# Fitting a nanobody to a KIB1-4 beta-propeller protein

Exposed aromatic and aliphatic side chains pose a problem of shape: a binder must cover them closely without burying nearby polar groups unpaired. This site, on a KIB1-4 beta-propeller domain-containing protein from Brassicaceae, mixed phenylalanines, tyrosines and leucines with serines and glutamates.

Target: MLDKCSMTNHLVESPCGELFFIKWYTQCIHKEDEDGDLEFIHSSTKRFMVFRQDGMSKDFCYTEDIGDLCIFLSESEAFCVKTSLYPGLKPNSIYYLGPRLGSYDLASGTNSPFLYPFDLFSEF

Starting nanobody: EVQLVESGGGLVQAGGSLRLSCAASGSIEDVLMAGWYRQAPGKQRVVVASIFLELAKDYSNSVKGRFTISRDNAKNTVYLQMNSLKPEDTAVYYCWLLDMRKKLYWGQGTQVTVSS

Predicted structure:
Amino acid sequence: MLDKCSMTNHLVESPCGELFFIKWYTQCIHKEDEDGDLEFIHSSTKRFMVFRQDGMSKDFCYTEDIGDLCIFLSESEAFCVKTSLYPGLKPNSIYYLGPRLGSYDLASGTNSPFLYPFDLFSEF
Amino acid sequence: EVQLVESGGGLVQAGGSLRLSCAASGSIEDVLMAGWYRQAPGKQRVVVASIFLELAKDYSNSVKGRFTISRDNAKNTVYLQMNSLKPEDTAVYYCWLLDMRKKLYWGQGTQVTVSS
């Protein structure tokens, strides 16, 4: 099985106007078929790095704490919401949407994929 | 117990359009995510489109720009608008829904057949 790691960058603004820059790290998982060719299995989220823009300097500083906010990411969209608006959402988290769905806890770095009862494959 | 029911599939010529609907049989007030996957005969189940609440959407590369996922806030309904259909879009399309308690619901599928 050949693993590859890729990274995408995302910019999101909180409801209060704070800017966050996010690096999303994924690995493509492959396995060898009977003929020795690589077959794509799925893409797996490995980690996120979040950077908050300082209001004074405008520099982006790494953080593991966004308080009562959570960030939603997909390939094409990024949103930030207050968890008070959605009582089931976990604060200080990223919810990601793609071939695999899940959440990521910023404080612990814990990745929690939501699994279907069957495998789903991505068309990359 | 909530069941999902897909509708709107059928036979269409290449270049045509279809709108799939996915309705819940009961009230699902705590929807976190929803989406569609498809399976063609003899093929793997492949993700097509996903939506977080009603805010963010994601699409597979093969459908991006042609398909649109949406959700009606007033109803327990998820839609997939499929435009510029191609024969390779022929498959059984399934919807799924994840509530905020992490319970997953899925339907029985609707057939989409695109003739050349």

All structures and binding outcomes here were computed, not measured. Numbering runs sequentially along each chain. Every mutation was made in the binder, on the running best, initially the starting nanobody.

## Step 1: proline in place of Leu53, arginine in place of Tyr59

In CDR2, Leu53 lay against target Tyr86, while Tyr59 had no consistent partner. In the model, the pair appeared to worsen binding. No reliable pose emerged; proline may have distorted the loop, but either mutation could have been responsible.

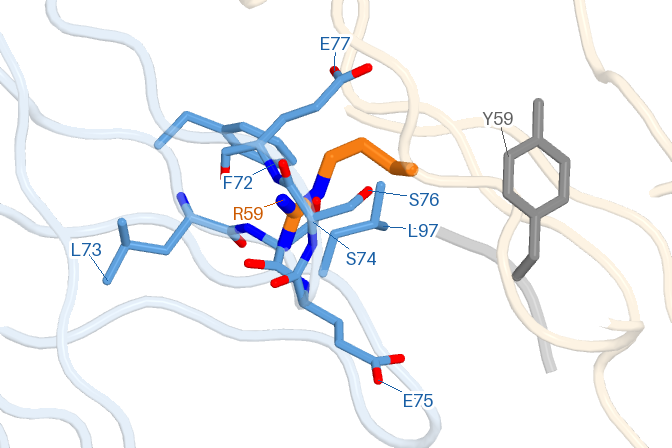
Arginine (orange) in place of Tyr59 (gray), overlaid on the earlier pose, with target residues including Glu75 and Glu77 in blue. Throughout, dashed lines are the polar contacts of just the one model drawn; a bond that most other predictions lack is treated as absent in the text.

## Step 2: tryptophan in place of Leu55, phenylalanine in place of Met100

Leu55 in CDR2 touched target Phe79, and Met100 in CDR3 met target Gly88 and Leu89. Predicted binding deteriorated relative to the running best. The variant could not be placed confidently, so crowding by the larger rings remained a guess.

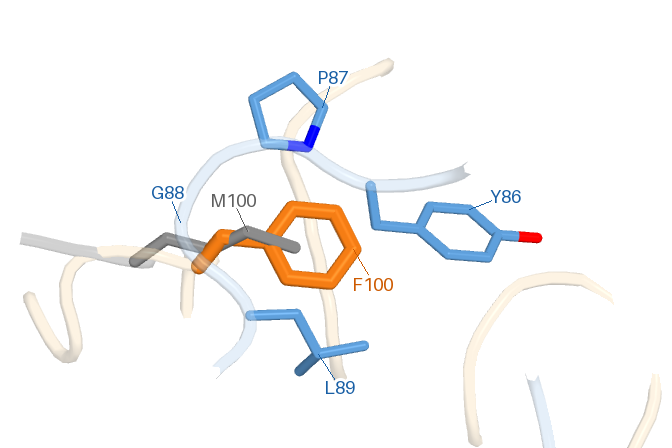
Phenylalanine in place of Met100, with target Tyr86 through Leu89.

## Step 3: aspartate in place of Leu32, methionine in place of Leu53

Leu32 in CDR1 rested on target Tyr95, and Leu53 on target Tyr86. This variant was expected to bind less avidly than the running best. Its pose was uncertain. Burying a charge may have been costly, although aspartate was never tested alone.

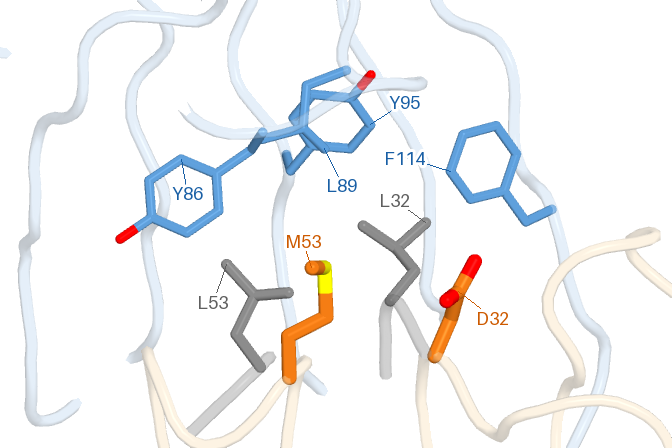
Aspartate in place of Leu32 and methionine in place of Leu53, with target Tyr86 and Tyr95.

## Step 4: tyrosine in place of Phe52, valine in place of Asp58

In CDR2, Phe52 contacted target Phe72 and Tyr95; Asp58 touched target Ser74 and Leu97, near the like-charged Glu75. The mutations left a weaker predicted binder, with no dependable pose. Burying a hydroxyl or losing aspartate's polarity may have outweighed any relief of repulsion.

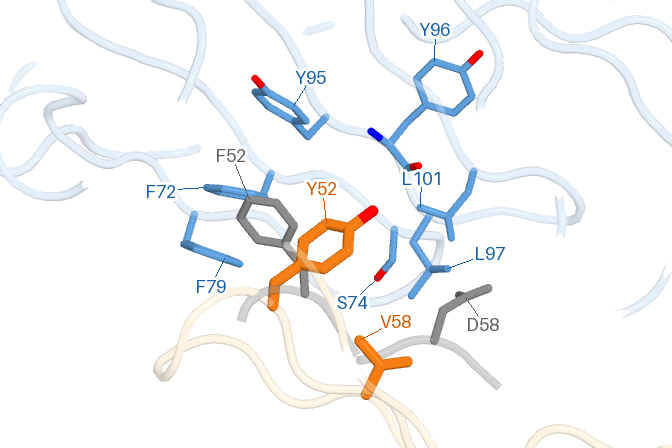
Tyrosine in place of Phe52 and valine in place of Asp58, with target Phe72, Ser74, Tyr95 and Leu97.

## Step 5: threonine in place of Ser50

Ser50 in CDR2 sat against target Leu97. Modelled binding appeared no better or worse. Threonine kept that contact, but the pose shifted, separating binder Arg45 from target Phe118 and breaking binder Lys57's hydrogen bond to target Glu77. Serine stayed.

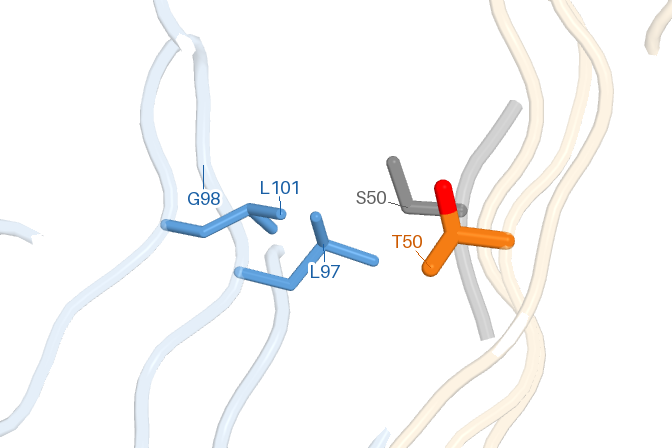
Threonine in place of Ser50, with target Leu97 and Leu101.

## Step 6: serine in place of Lys57

The backbone of Lys57 in CDR2 hydrogen-bonded to target Glu77. Computed binding held steady. In a shifted pose, serine only grazed that glutamate, suggesting the bond was dispensable. The mutation was not kept.

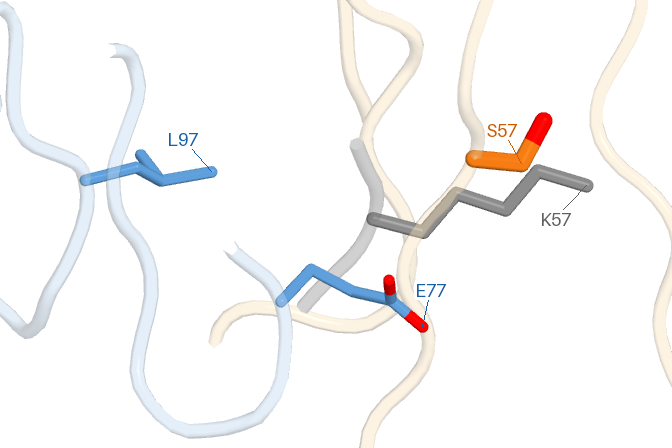
Serine in place of Lys57, with target Glu77 and Leu97.

## Step 7: valine in place of Ile51

Ile51 in CDR2 scarcely reached target Leu97. The valine variant was predicted to bind less avidly than the running best and had no trustworthy pose. Contacts did not explain this; perhaps isoleucine supported the loop from within.

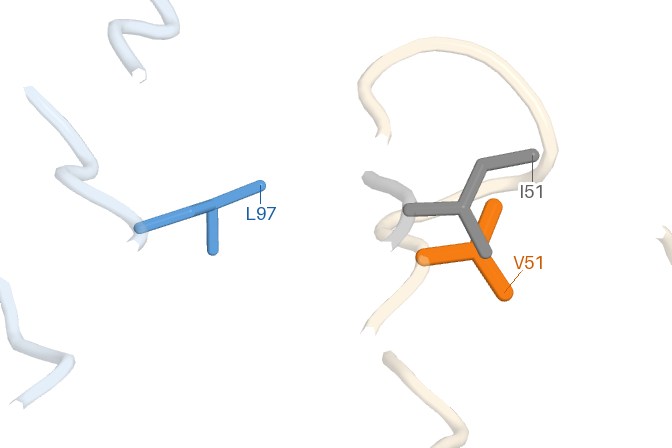
Valine in place of Ile51, with target Leu97.

## Step 8: tyrosine in place of Leu32

Leu32 leaned on target Tyr95. The mutation left an about equally good binder in the prediction. Tyrosine instead hydrogen-bonded to the backbone of target Pro87 and touched Gly88 and Leu89, apparently an even trade. Leucine remained.

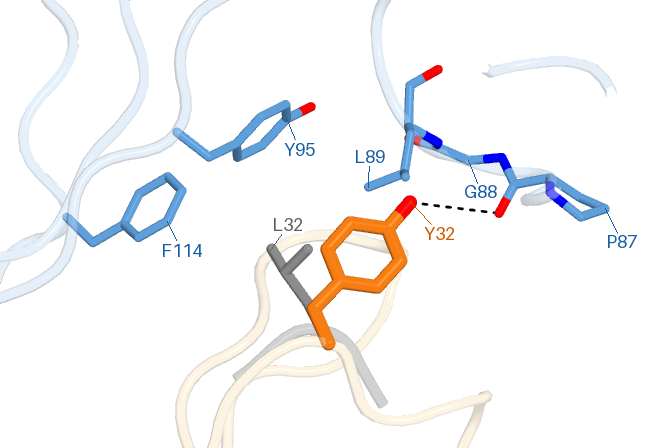
Tyrosine in place of Leu32, with target Pro87, Gly88, Leu89 and Tyr95.

## Step 9: phenylalanine in place of Leu53

Leu53 contacted target Tyr86. In the model, phenylalanine appeared to impair binding, and no reliable pose emerged. Proline and methionine had also appeared in poorer variants, so this position may have preferred leucine's branched shape.

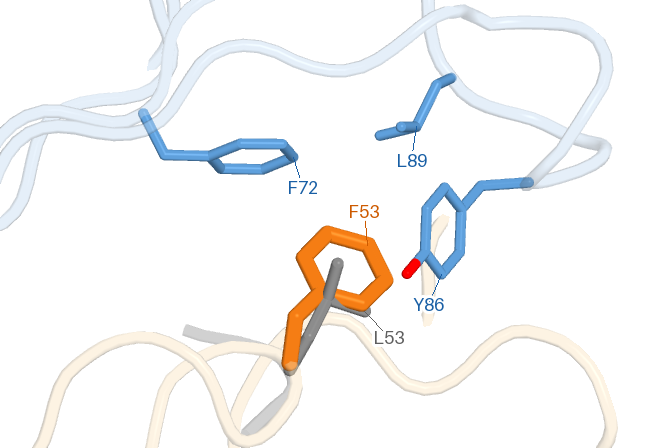
Phenylalanine in place of Leu53, with target Phe72, Tyr86 and Leu89.

## Step 10: tyrosine in place of Lys102

Lys102 in CDR3 lay against target Phe114. Predicted binding was essentially unchanged. Tyrosine retained that contact, reached target Lys90 and hydrogen-bonded to target Tyr95, perhaps only repaying the cost of displacing water. The starting nanobody remained the running best.

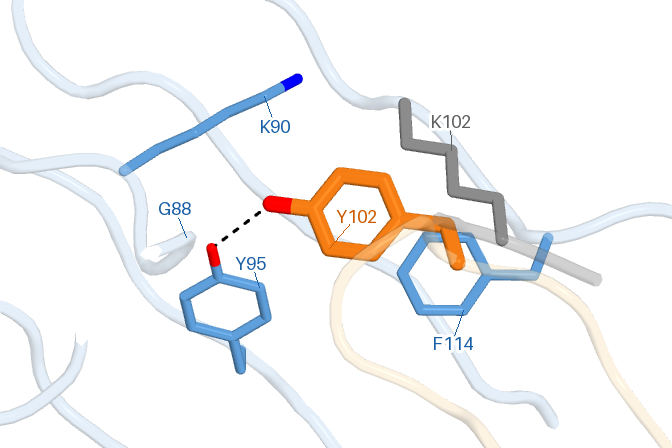
Tyrosine in place of Lys102, with target Lys90, Tyr95 and Phe114.

## Step 11: tryptophan in place of Leu104

Leu104 in CDR3 touched target Tyr116 and Pro117. The variant was expected to bind more avidly and became the running best. Tryptophan contacted target Leu101 and Tyr116 and hydrogen-bonded to the backbone of Leu115. Binder Trp106 gained target Phe118, while binder Met33 and Trp96 lost target Tyr95 and Leu101, respectively. The indole probably suited this spot by combining a broad nonpolar face with a hydrogen-bond donor.

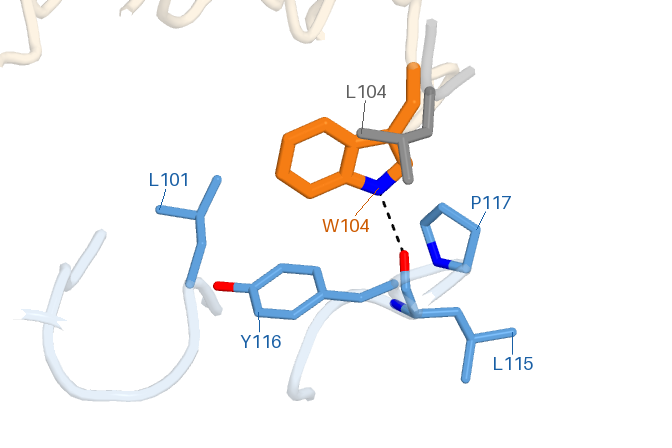
Tryptophan in place of Leu104, with target Leu101, Leu115, Tyr116 and Pro117.

## Step 12: methionine in place of Lys102, tyrosine in place of Trp104

Lys102 touched target Phe114, while Trp104 bridged target Leu101, Leu115 and Tyr116. The pair yielded a weaker predicted binder and was dropped. Methionine kept lysine's contact. Tyrosine preserved the backbone hydrogen bond but lay against target Leu115, Pro117 and Leu120. Losing the indole's packing may have mattered, though the mutations were not separated.

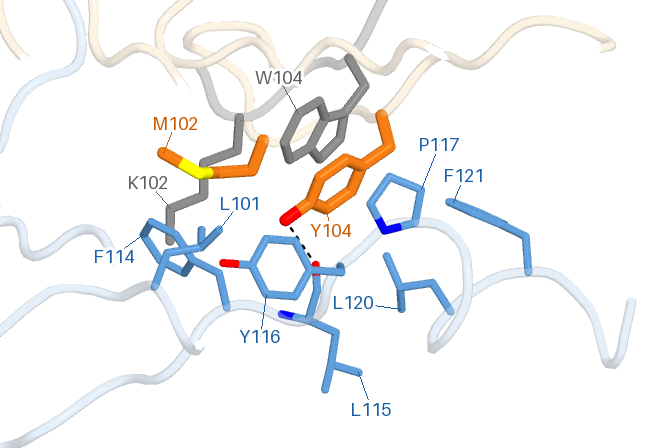
Methionine in place of Lys102 and tyrosine in place of Trp104, with target Leu101 and Phe114 through Pro117.

## Step 13: tyrosine in place of Leu32

In the running best, Leu32 now touched target Tyr95 and Phe114. Modelled binding appeared worse, so leucine stayed. Tyrosine kept only target Tyr95, without the hydrogen bond of step 8, and gains elsewhere evidently did not compensate. The same mutation thus seemed to depend on its surroundings, which now included binder Trp104.

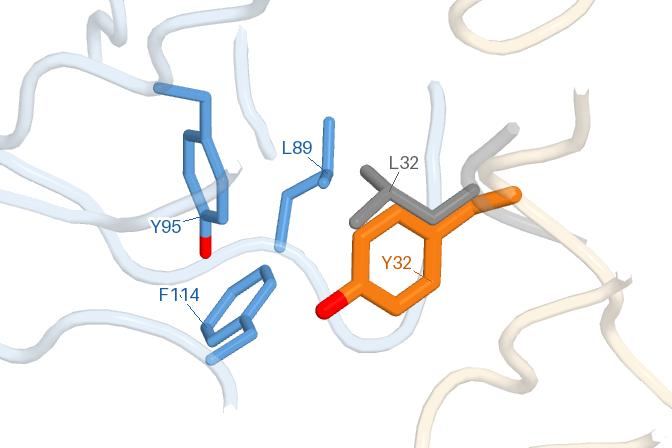
Tyrosine in place of Leu32, with target Leu89, Tyr95 and Phe114.

## Step 14: proline in place of Leu32, asparagine in place of Tyr59

Leu32 spanned target Tyr95 and Phe114, whereas Tyr59 lacked a regular partner. Computed binding fell below the running best. Neither new residue engaged the target consistently. Lost leucine packing was a plausible cause, though asparagine could have acted indirectly.

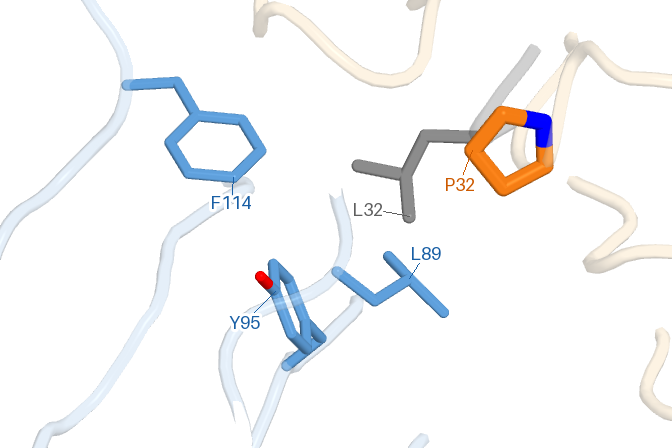
Proline in place of Leu32, with target Leu89, Tyr95 and Phe114.

## Step 15: arginine in place of Leu55, isoleucine in place of Trp96

Leu55 met target Phe79, while Trp96 in CDR3 no longer had a stable contact. The variant was predicted to bind more avidly than the running best, and both mutations were carried forward. Arginine still lay against target Phe79, and isoleucine reached target Pro117. Arginine can pair favorably with aromatic rings, and the smaller isoleucine may have eased the fit, but neither could be credited alone.

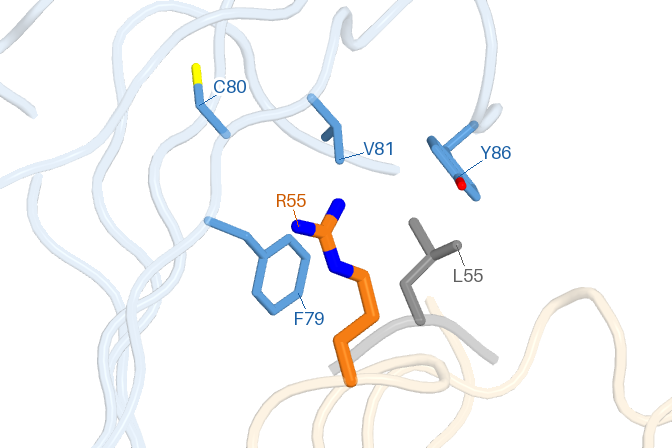
Arginine in place of Leu55, with target Phe79, Val81 and Tyr86.

## Step 16: isoleucine in place of Leu98

Leu98 in CDR3 rested on target Phe114. The mutation left a far stronger predicted binder and was kept. Isoleucine touched both target Leu101 and Phe114. Binder Leu32 regained target Phe114 and binder Met33 gained target Leu97, while losses included the salt bridge from binder Lys64 to target Glu75. Moving the branch nearer the backbone probably improved the fit without adding bulk.

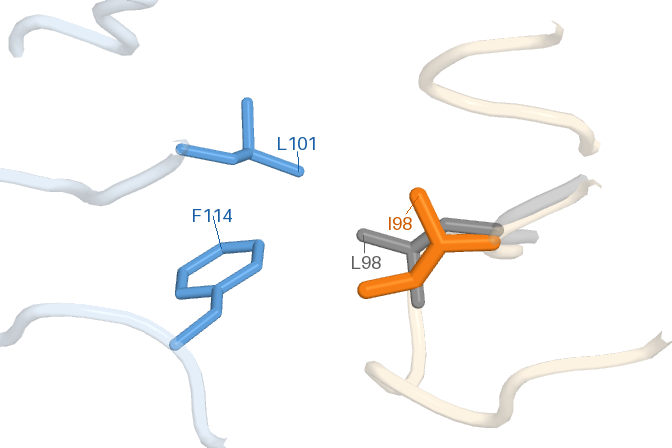
Isoleucine in place of Leu98, with target Leu101 and Phe114.

## The resulting design

The overall best carried Arg55, Ile96, Ile98 and Trp104. It was predicted to bind far better than the start, with a confidently modelled interface.

Final nanobody: EVQLVESGGGLVQAGGSLRLSCAASGSIEDVLMAGWYRQAPGKQRVVVASIFLERAKDYSNSVKGRFTISRDNAKNTVYLQMNSLKPEDTAVYYCILIDMRKKWYWGQGTQVTVSS

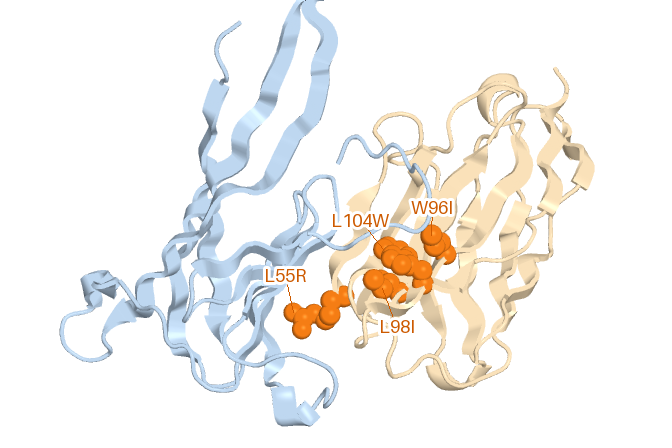
The final complex, with the target pale blue, the binder pale orange and the mutated side chains as orange spheres.

## What this target wanted

The predictions favored closely fitted nonpolar side chains in CDR3: isoleucine at 98 against target Leu101 and Phe114, and tryptophan at 104, covering target Tyr116 and hydrogen-bonding to the Leu115 backbone. Arginine at 55 and isoleucine at 96 were favored as a pair.

Binder Leu32, Phe52 and Leu53 covered the aromatic patch of target Phe72, Phe79, Tyr86 and Tyr95, while binder Asp58 hydrogen-bonded to target Ser74 and Ser76. Framework Tyr37, Arg45, Val47 and Trp106 held the target loop from Pro117 to Phe124 through packing and backbone hydrogen bonds, although these positions went untested.

The predictions argued against shortening binder Ile51, placing phenylalanine at 53, or combining tyrosine at 32 with Trp104. Less certainly, since these came in pairs, they disfavored proline at 32 or 53, aspartate at 32, tyrosine at 52 or 104, valine at 58, and large rings at 55 and 100. Overall, they favored side-chain fit over added bulk or extra contacts alone.